# A nanobody against a PqqD family chaperone

The binder covers a largely helical surface of a PqqD family peptide modification chaperone from *Pontixanthobacter*. Acidic and aromatic side chains mingle on this surface, which is bordered by a short strand. The binder is a 117-residue nanobody, and both chains are numbered sequentially as shown, without an antibody numbering scheme.

Target sequence: MSAIRKASGEFIETDVDDETIIVSLASGELFSVKETGLAIWKLIDGSRDRGQLITALSAAYSVDETEIAYDIDAFLTDAARAGLLA

Starting binder: DVQLVESGGGVVQPGGSLRLSCVASGYTVSDYTTGWYRQAPGKEREKVAHIPPDGTTFYADSAKGRFTISRDESKNTVYLQMNSLRPEDTAAYYCRAQKSPLSDDYWGQGTLVTVSS

The predicted pose of the binder on its target:
Amino acid sequence: MSAIRKASGEFIETDVDDETIIVSLASGELFSVKETGLAIWKLIDGSRDRGQLITALSAAYSVDETEIAYDIDAFLTDAARAGLLA
Amino acid sequence: DVQLVESGGGVVQPGGSLRLSCVASGYTVSDYTTGWYRQAPGKEREKVAHIPPDGTTFYADSAKGRFTISRDESKNTVYLQMNSLRPEDTAAYYCRAQKSPLSDDYWGQGTLVTVSS
């Protein structure tokens, strides 16, 4: 599978405390991303496909890959809908 | 508007059982991941169990074999069946609903469980 990339230029982001605020430039939707969502977002840097994201987060959170895969798939579906992914 | 209301907490003897309910309104329960969390006095909130939209269930080690999470779509409700309760299970129990980790989450107000002799 291809590495997952952010749609650079299609959103702005600002870090506030332990959250990142993302605003889609296409839709104007605002996301306040924290905890697991922030961890996923930070790992999307163009170097990892879906499986590599799962492996990285499973190791970081000490949870089964099947369990974290649900979170990652939901995140990716929602982020793609919002125009945040290339 | 989205709301979650927990119920079913109470005082029970060690070895006893309780069933917690989380009634959802403003959304369809099978479209969200619902989790049960607990916070004992002086401790950090911890996940106990969760159930994603497809109905697969996941449990923290402390809950495995004793607790069962389930969902009744006809009542828009998620349950936590707690068996073989121990004093260490004493906590405020909260349900949490989240569509995805990108989206905001919703929390109930909590229901208190006390396990004592």
């Amino acid at each position: 599978m291809s590495a997952i990339r952010k749609a650079s230029g299609e959103f702005i982001e600002t870090d506030v405390d332990d959250e990142t605020i993302i605003v889609s430039l296409a839709s104007g939707e605002l996301f306040s991303v924290k905890e697991t969502g922030l961890a996923i977002w930070k790992l999307i840097d163009g170097s990892r496909d879906r499986g590599q994201l799962i492996t990285a987060l499973s190791a970081a959170y000490s949870v089964d890959e099947t369990e974290i895969a649900y979170d990652i798939d939901a995140f990716l579906t929602d982020a793609a809908r919002a125009g945040l992914l290339a | 508007d989205v709301q979650l209301v927990e119920s079913g907490g109470g005082v029970v003897q060690p070895g006893g059982s309780l069933r917690l309910s989380c009634v959802a309104s403003g959304y369809t329960v099978s479209d969200y991941t619902t989790g049960w969390y607990r916070q004992a006095p002086g401790k950090e909130r911890e996940k106990v169990a969760h159930i994603p939209p497809d109905g697969t269930t996941f449990y923290a080690d402390s809950a495995k074999g004793r607790f069962t999470i389930s969902r009744d779509e006809s009542k828009n409700t998620v349950y936590l069946q707690m068996n073989s309760l121990r004093p260490e299970d004493t906590a405020a129990y909260y349900c949490r609903a989240q569509k995805s980790p990108l989206s905001d989450d919703y929390w109930g107000q909590g229901t208190l469980v006390t396990v004592s002799s």

Initially, binder CDR2 lies against target E67 and Y70. In CDR3, P101 and L102 meet a hydrophobic patch around target F75, while the flanking S100 and S103 hydrogen-bond to target D78.

All structures and binding outcomes here are predictions, with no experiment behind them. Each mutant is made from, and compared with, the best design so far, called the baseline.

## D105P

Per the model, D105P probably enhances recognition of the target, and it enters the baseline. This CDR3 aspartate only grazes target K34, and proline makes no lasting contact. Nearby, binder D104 gains a salt bridge to K34. In CDR2, P53 takes up contact with target Y70, while D54 and T56 lose their hydrogen bonds to it. Proline may help indirectly by restricting the loop's shape.

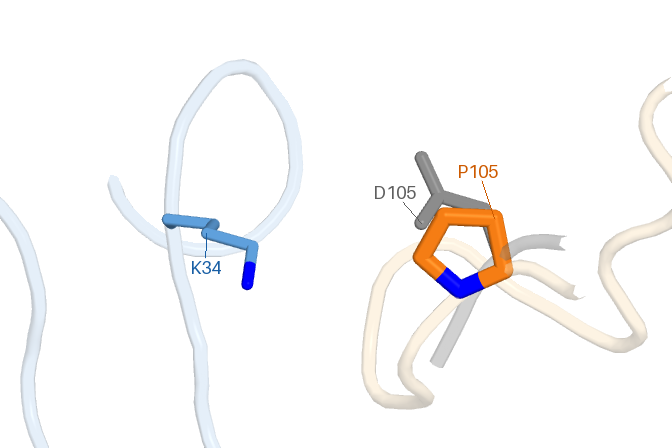
D105P near target K34, with the old side chain gray, the new one orange and target residues blue. These views use one predicted model apiece and draw its polar contacts as dashes; the description keeps to bonds found in a majority of the models.

## H50R/D54P

Assuming the binder acquires H50R/D54P, the predicted complex is more stable, and both CDR2 edits are carried forward. Histidine merely rests against target E67, whereas the longer, positive arginine forms salt bridges with E67 and D71. Proline lies on target Y70, which the aspartate hardly reaches. Binder T56 and F58 also engage that ring as P53 leaves it. Charge pairing and better packing are both plausible contributors.

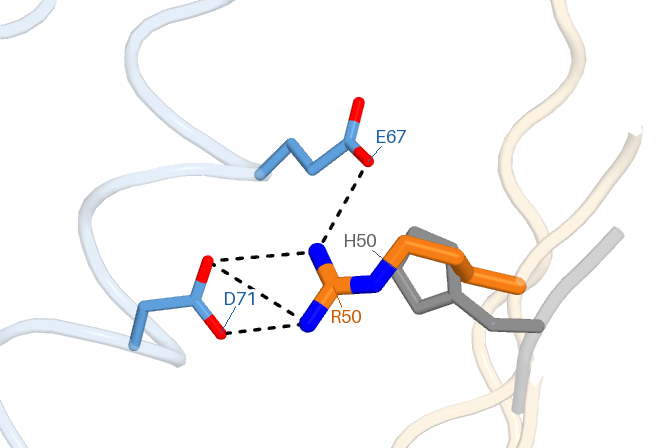
H50R beside target E67 and D71.

## F58W/S100L

The F58W/S100L mutant's modelled grip on the target is far looser, with no reliable placement of the binder. In the baseline, CDR2's F58 lies against target T66, E67 and Y70, while S100 touches target A74 and hydrogen-bonds to D78. Tryptophan adds bulk and leucine removes the hydroxyl, so either edit could be responsible.

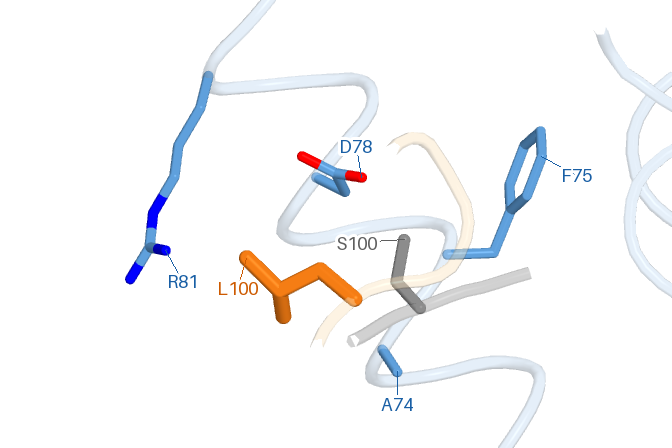
S100L among target A74, F75, D78 and R81.

## L102Y

The computed outcome of L102Y for engagement of the target is a large loss, leaving no credible binding mode. Binder L102 normally nestles among target F31, F75, D78, A79 and L84. This lone edit suggests that the mostly hydrophobic pocket cannot accommodate a larger, rigid ring with a polar tip.

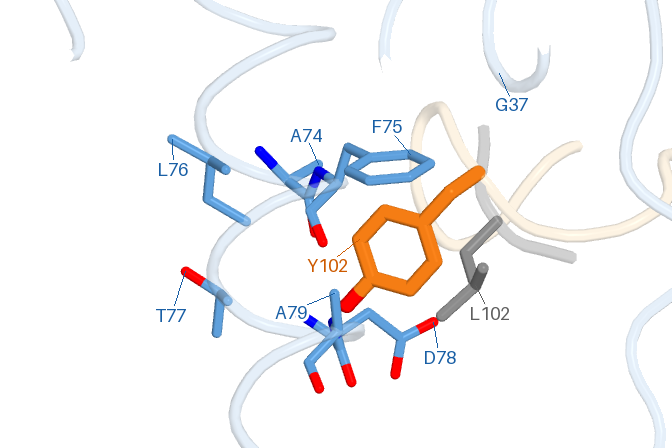
L102Y laid onto the earlier design's pose, with target G37 and A74 through A79.

## P54L

Predicted affinity for P54L stays about the same, so the baseline keeps proline. Both side chains lie against target Y70. A nonpolar contact with the ring apparently serves here, without any need for proline's rigidity.

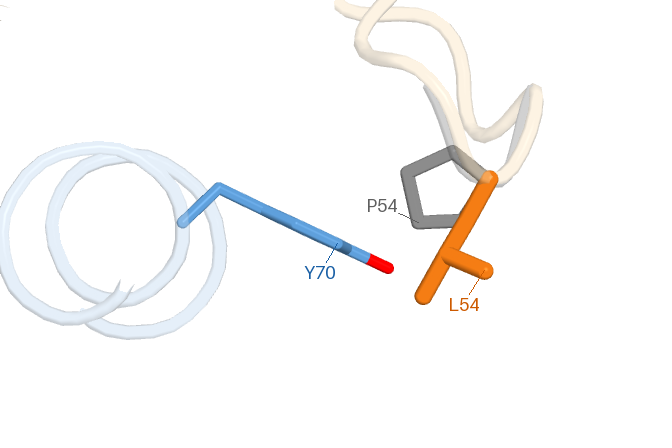
P54L beside target Y70.

## P52R/F58Y

P52R/F58Y leaves the nanobody a much weaker predicted binder. Arginine keeps proline's contact with target Y70 and adds salt bridges to E67 and D71, plus a hydrogen bond to the E67 backbone. However, Y58 only brushes E67, binder T56 leaves Y70, and binder framework residue K47 loses its salt bridge to E67. The new charge pairs seem unable to offset the disturbance around them.

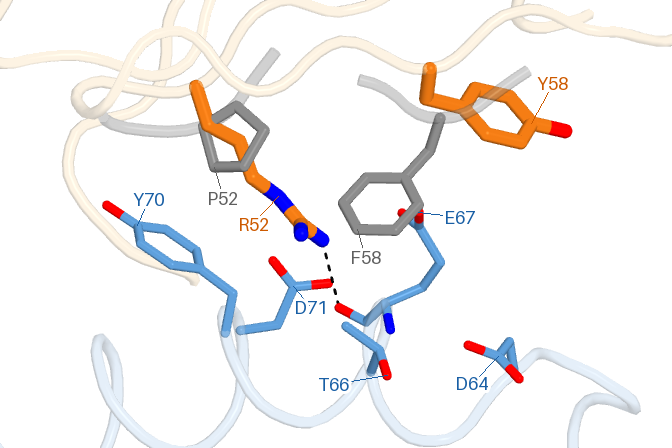
P52R/F58Y with target D64, T66, E67, Y70 and D71.

## R50H/S100K

Per the model, R50H/S100K severely impairs recognition of the target, and no convincing complex emerges. The edits remove both the arginine that pairs with target E67 and D71 and the serine that bonds to target D78. Lysine could complement D78 in principle, but may be too long for this position.

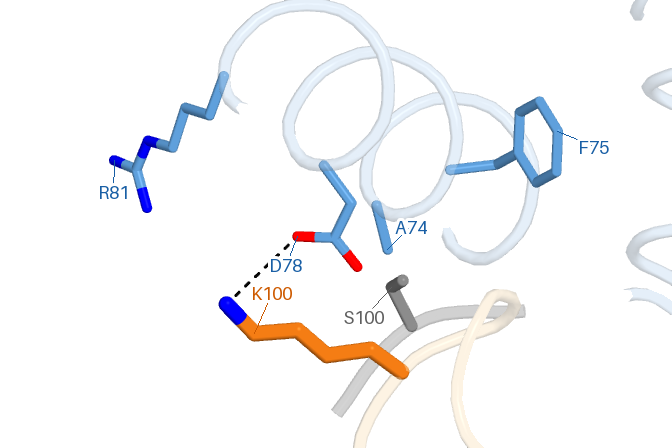
S100K among target A74, F75, D78 and R81.

## R50D/P52L

With R50D/P52L, the complex is expected to be less stable. Aspartate puts a negative charge beside target E67 in place of arginine's salt bridges, which is likely repulsive. Leucine preserves proline's contact with target Y70, but binder T56 and F58 both leave that ring, and F58 now touches target D64.

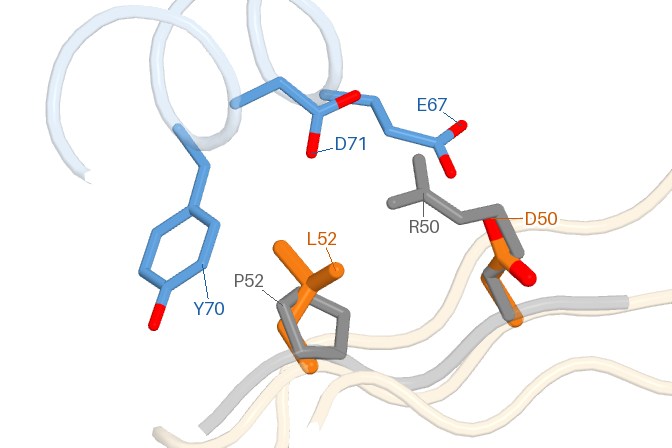
R50D/P52L with target E67, Y70 and D71.

## R50P/P54S

The predicted grip of R50P/P54S is far looser, and the binder finds no dependable position. Proline cannot form arginine's salt bridges to target E67 and D71, and may distort the strand leading into CDR2. Serine also offers target Y70 less nonpolar surface than P54 does. These effects cannot be separated.

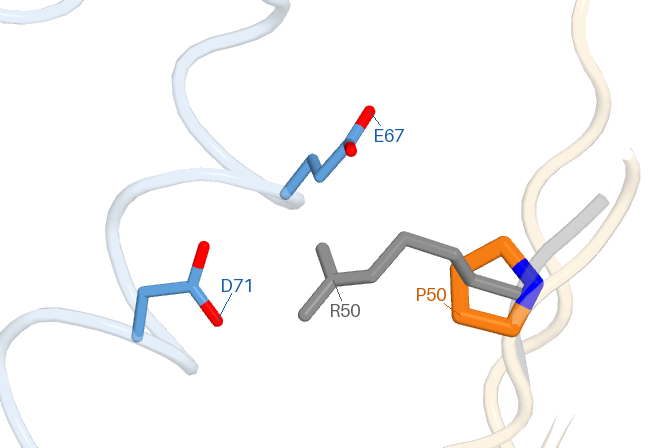
R50P beside target E67 and D71.

## S100G/P101Q

For modelled engagement of the target, S100G/P101Q is a large loss. Glycine gives up serine's hydrogen bond and scarcely reaches target A74 and D78. Glutamine hydrogen-bonds to target D71 and the G37 backbone, and through its own backbone to D78, but lacks proline's packing against T36 and I40. Binder L102 also loses target L84. A more flexible, polar loop tip may seat poorly on this patch.

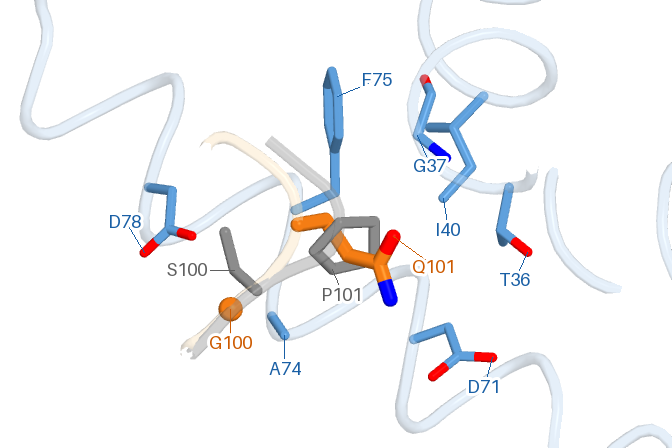
S100G/P101Q with target T36, G37, I40, D71, A74, F75 and D78.

## D104P

Predicted affinity for D104P is essentially unchanged, and the edit is not kept. The CDR3 salt bridge to target K34 disappears, proline only skims target S32, and binder P101 loses target T36. The bridge thus appears dispensable, and is unlikely by itself to explain the gain from D105P.

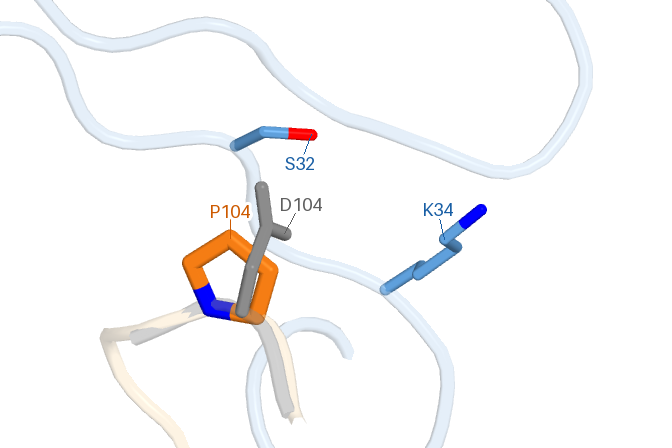
D104P near target S32 and K34.

## R50S/P101M

R50S/P101M leaves the nanobody an about equally good binder in the model, and the baseline stands. Serine forfeits the salt bridges to target E67 and D71, and binder T56 leaves target Y70. Methionine retains target T36, D71 and F75, trading I40 for G37. Meanwhile, binder L102 and S103 form backbone hydrogen bonds with target S32, which D104 also bonds to. This pairing with the target's strand may compensate for the missing arginine.

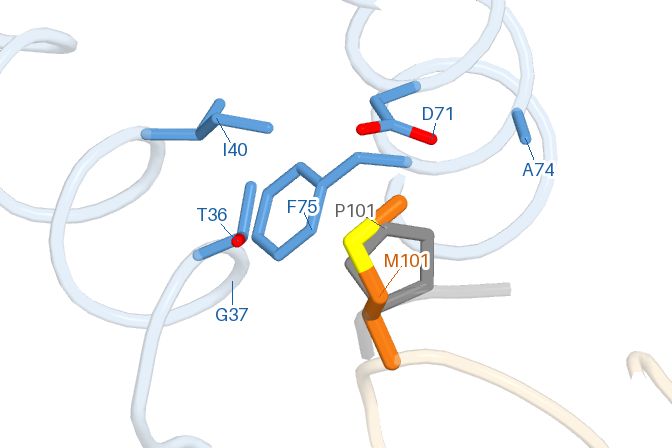
P101M among target T36, G37, I40, D71, A74 and F75.

## F58L/S100D

Per the model, F58L/S100D greatly impairs recognition, yielding no trustworthy arrangement of the chains. Leucine removes the aromatic ring that lies against target T66, E67 and Y70. Aspartate would place a negative charge beside target D78, where serine makes a hydrogen bond. Either could account for the loss.

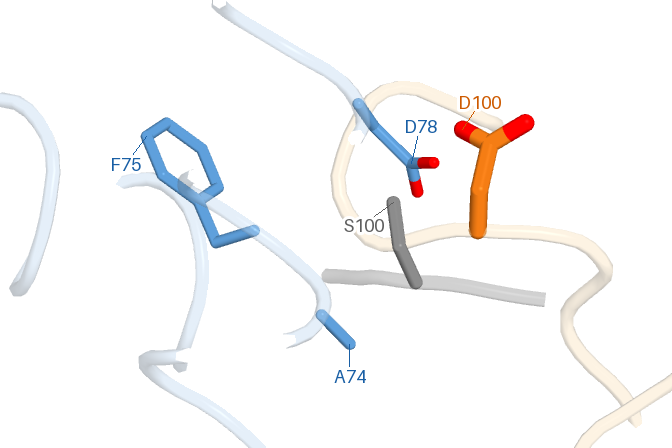
S100D near target A74, F75 and D78.

## R96P

Assuming the binder acquires R96P, the computed complex is about as stable as before, so arginine stays. This residue at the base of CDR3 forms a salt bridge with target E35 in the starting design, but hardly touches it in the baseline. Proline makes no persistent contact, and apparently little is sacrificed.

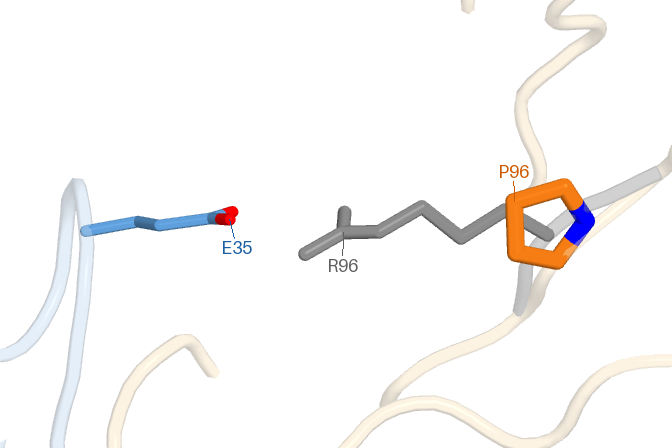
R96P near target E35.

## T34S/S103L

The T34S/S103L mutant's predicted grip is tighter, and it becomes the baseline. Binder position 34, in CDR1, has no consistent target contact as either residue. At binder position 103, leucine exchanges a hydrogen bond to target D78 for packing against target F31. Extending the hydrophobic contact beside L102 is the likelier explanation, although an indirect effect of T34S remains possible.

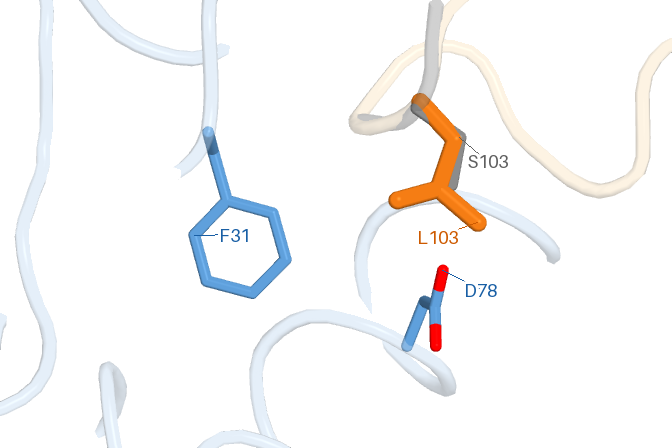
S103L with target F31 and D78.

## R50N/L103M

The predicted outcome of R50N/L103M for engagement is a loss. Methionine maintains leucine's contact with target F31, but neutral asparagine forms no salt bridges and hardly reaches target E67. Binder T56 and F58 also withdraw from target Y70, which points to CDR2 as the more probable source.

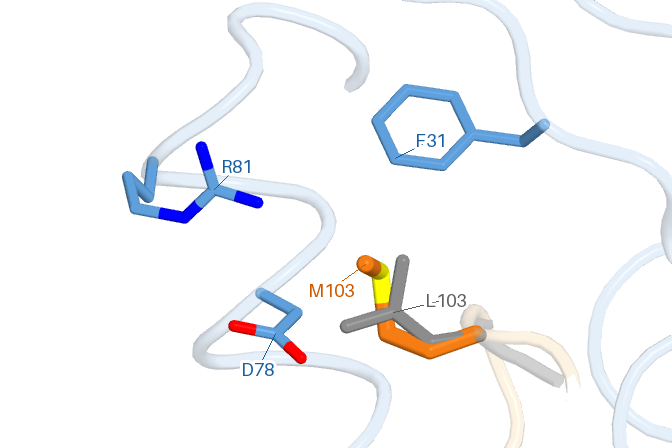
L103M with target F31, D78 and R81.

## L103F

Predicted affinity for L103F stays roughly level, and leucine is retained. Phenylalanine still meets target F31 and additionally touches D78, while binder K99 gains a salt bridge to D78. The position seems to accept different hydrophobic shapes, with no clear benefit from the extra contacts.

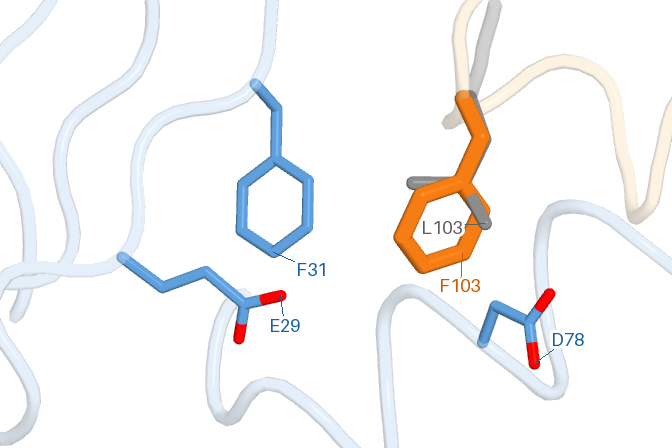
L103F with target E29, F31 and D78.

## F58H/L102K

F58H/L102K leaves the nanobody a far weaker predicted binder, without a well-defined bound position. Histidine offers target Y70 a smaller, more polar ring than phenylalanine. Lysine would bring a charge into leucine's pocket between target F31 and F75, where burying it is probably costly despite the nearby D78.

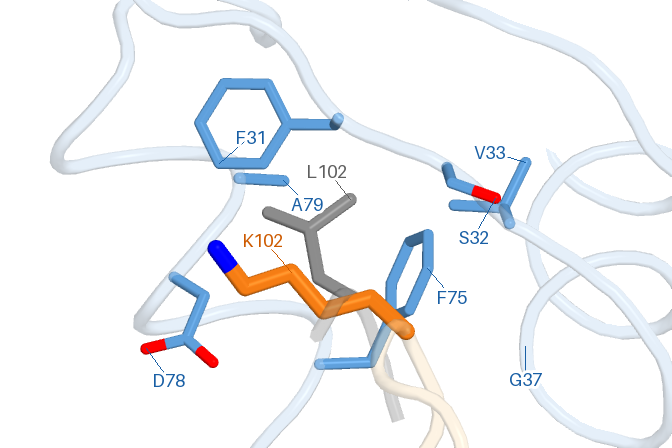
L102K among target F31, S32, V33, G37, F75, D78 and A79.

## R50H/L103S

Per the model, R50H/L103S probably impairs recognition of the target. Both positions revert to their starting residues: histidine touches target E67 without salt bridges, and serine trades target F31 for a hydrogen bond to D78. Binder K47 also loses target E67, and T56 loses Y70. The decline is milder than with R50H/S100K, hinting that S100K contributes to that mutant's collapse.

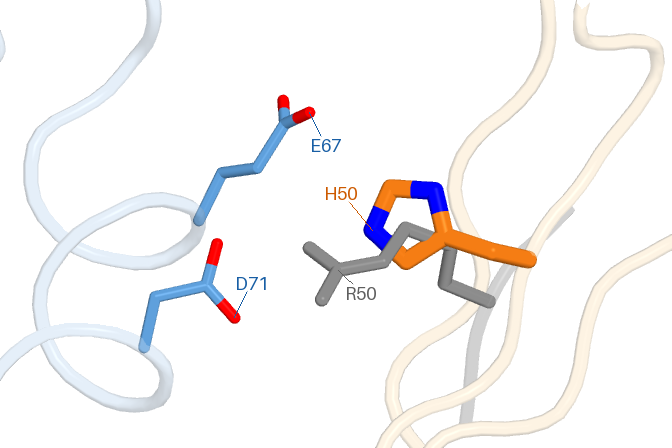
R50H beside target E67 and D71.

## The resulting design

The best design overall carries T34S/H50R/D54P/S103L/D105P. Its interface is modelled with confidence, and its predicted binding is far better than that of the starting nanobody.

Final binder: DVQLVESGGGVVQPGGSLRLSCVASGYTVSDYTSGWYRQAPGKEREKVARIPPPGTTFYADSAKGRFTISRDESKNTVYLQMNSLRPEDTAAYYCRAQKSPLLDPYWGQGTLVTVSS

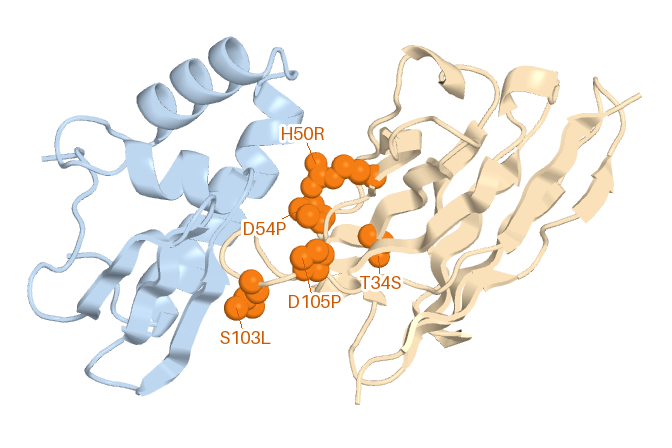
The final complex, with the target pale blue, the binder pale orange and side chains that differ from the start as orange spheres.

## What the target wants from a binder

At the hydrophobic patch around target F31 and F75, the predictions favor leucine at binder position 102, flanked by nonpolar residues. Proline suits 101, with methionine tolerated alongside R50S, and leucine or phenylalanine suits 103. Serine at 100 supplies a small hydrogen-bonding partner for target D78.

At target E67 and D71, they favor arginine at binder position 50, supported by K47, although the mutant with new bonds to target S32 manages without it. Target Y70 is best covered by binder P52, proline or leucine at 54, T56 and F58. Away from these contacts, proline at 105 appears to help indirectly, while the charges at 96 and 104 seem optional.

The clearest thing to avoid is tyrosine at binder position 102. Lysine there, glutamine at 101 and acidic residues facing target E67 or D78 also look unfavorable. Every mutant replacing binder F58 or S100 fares far worse in the model, so both are best retained, though neither is changed on its own.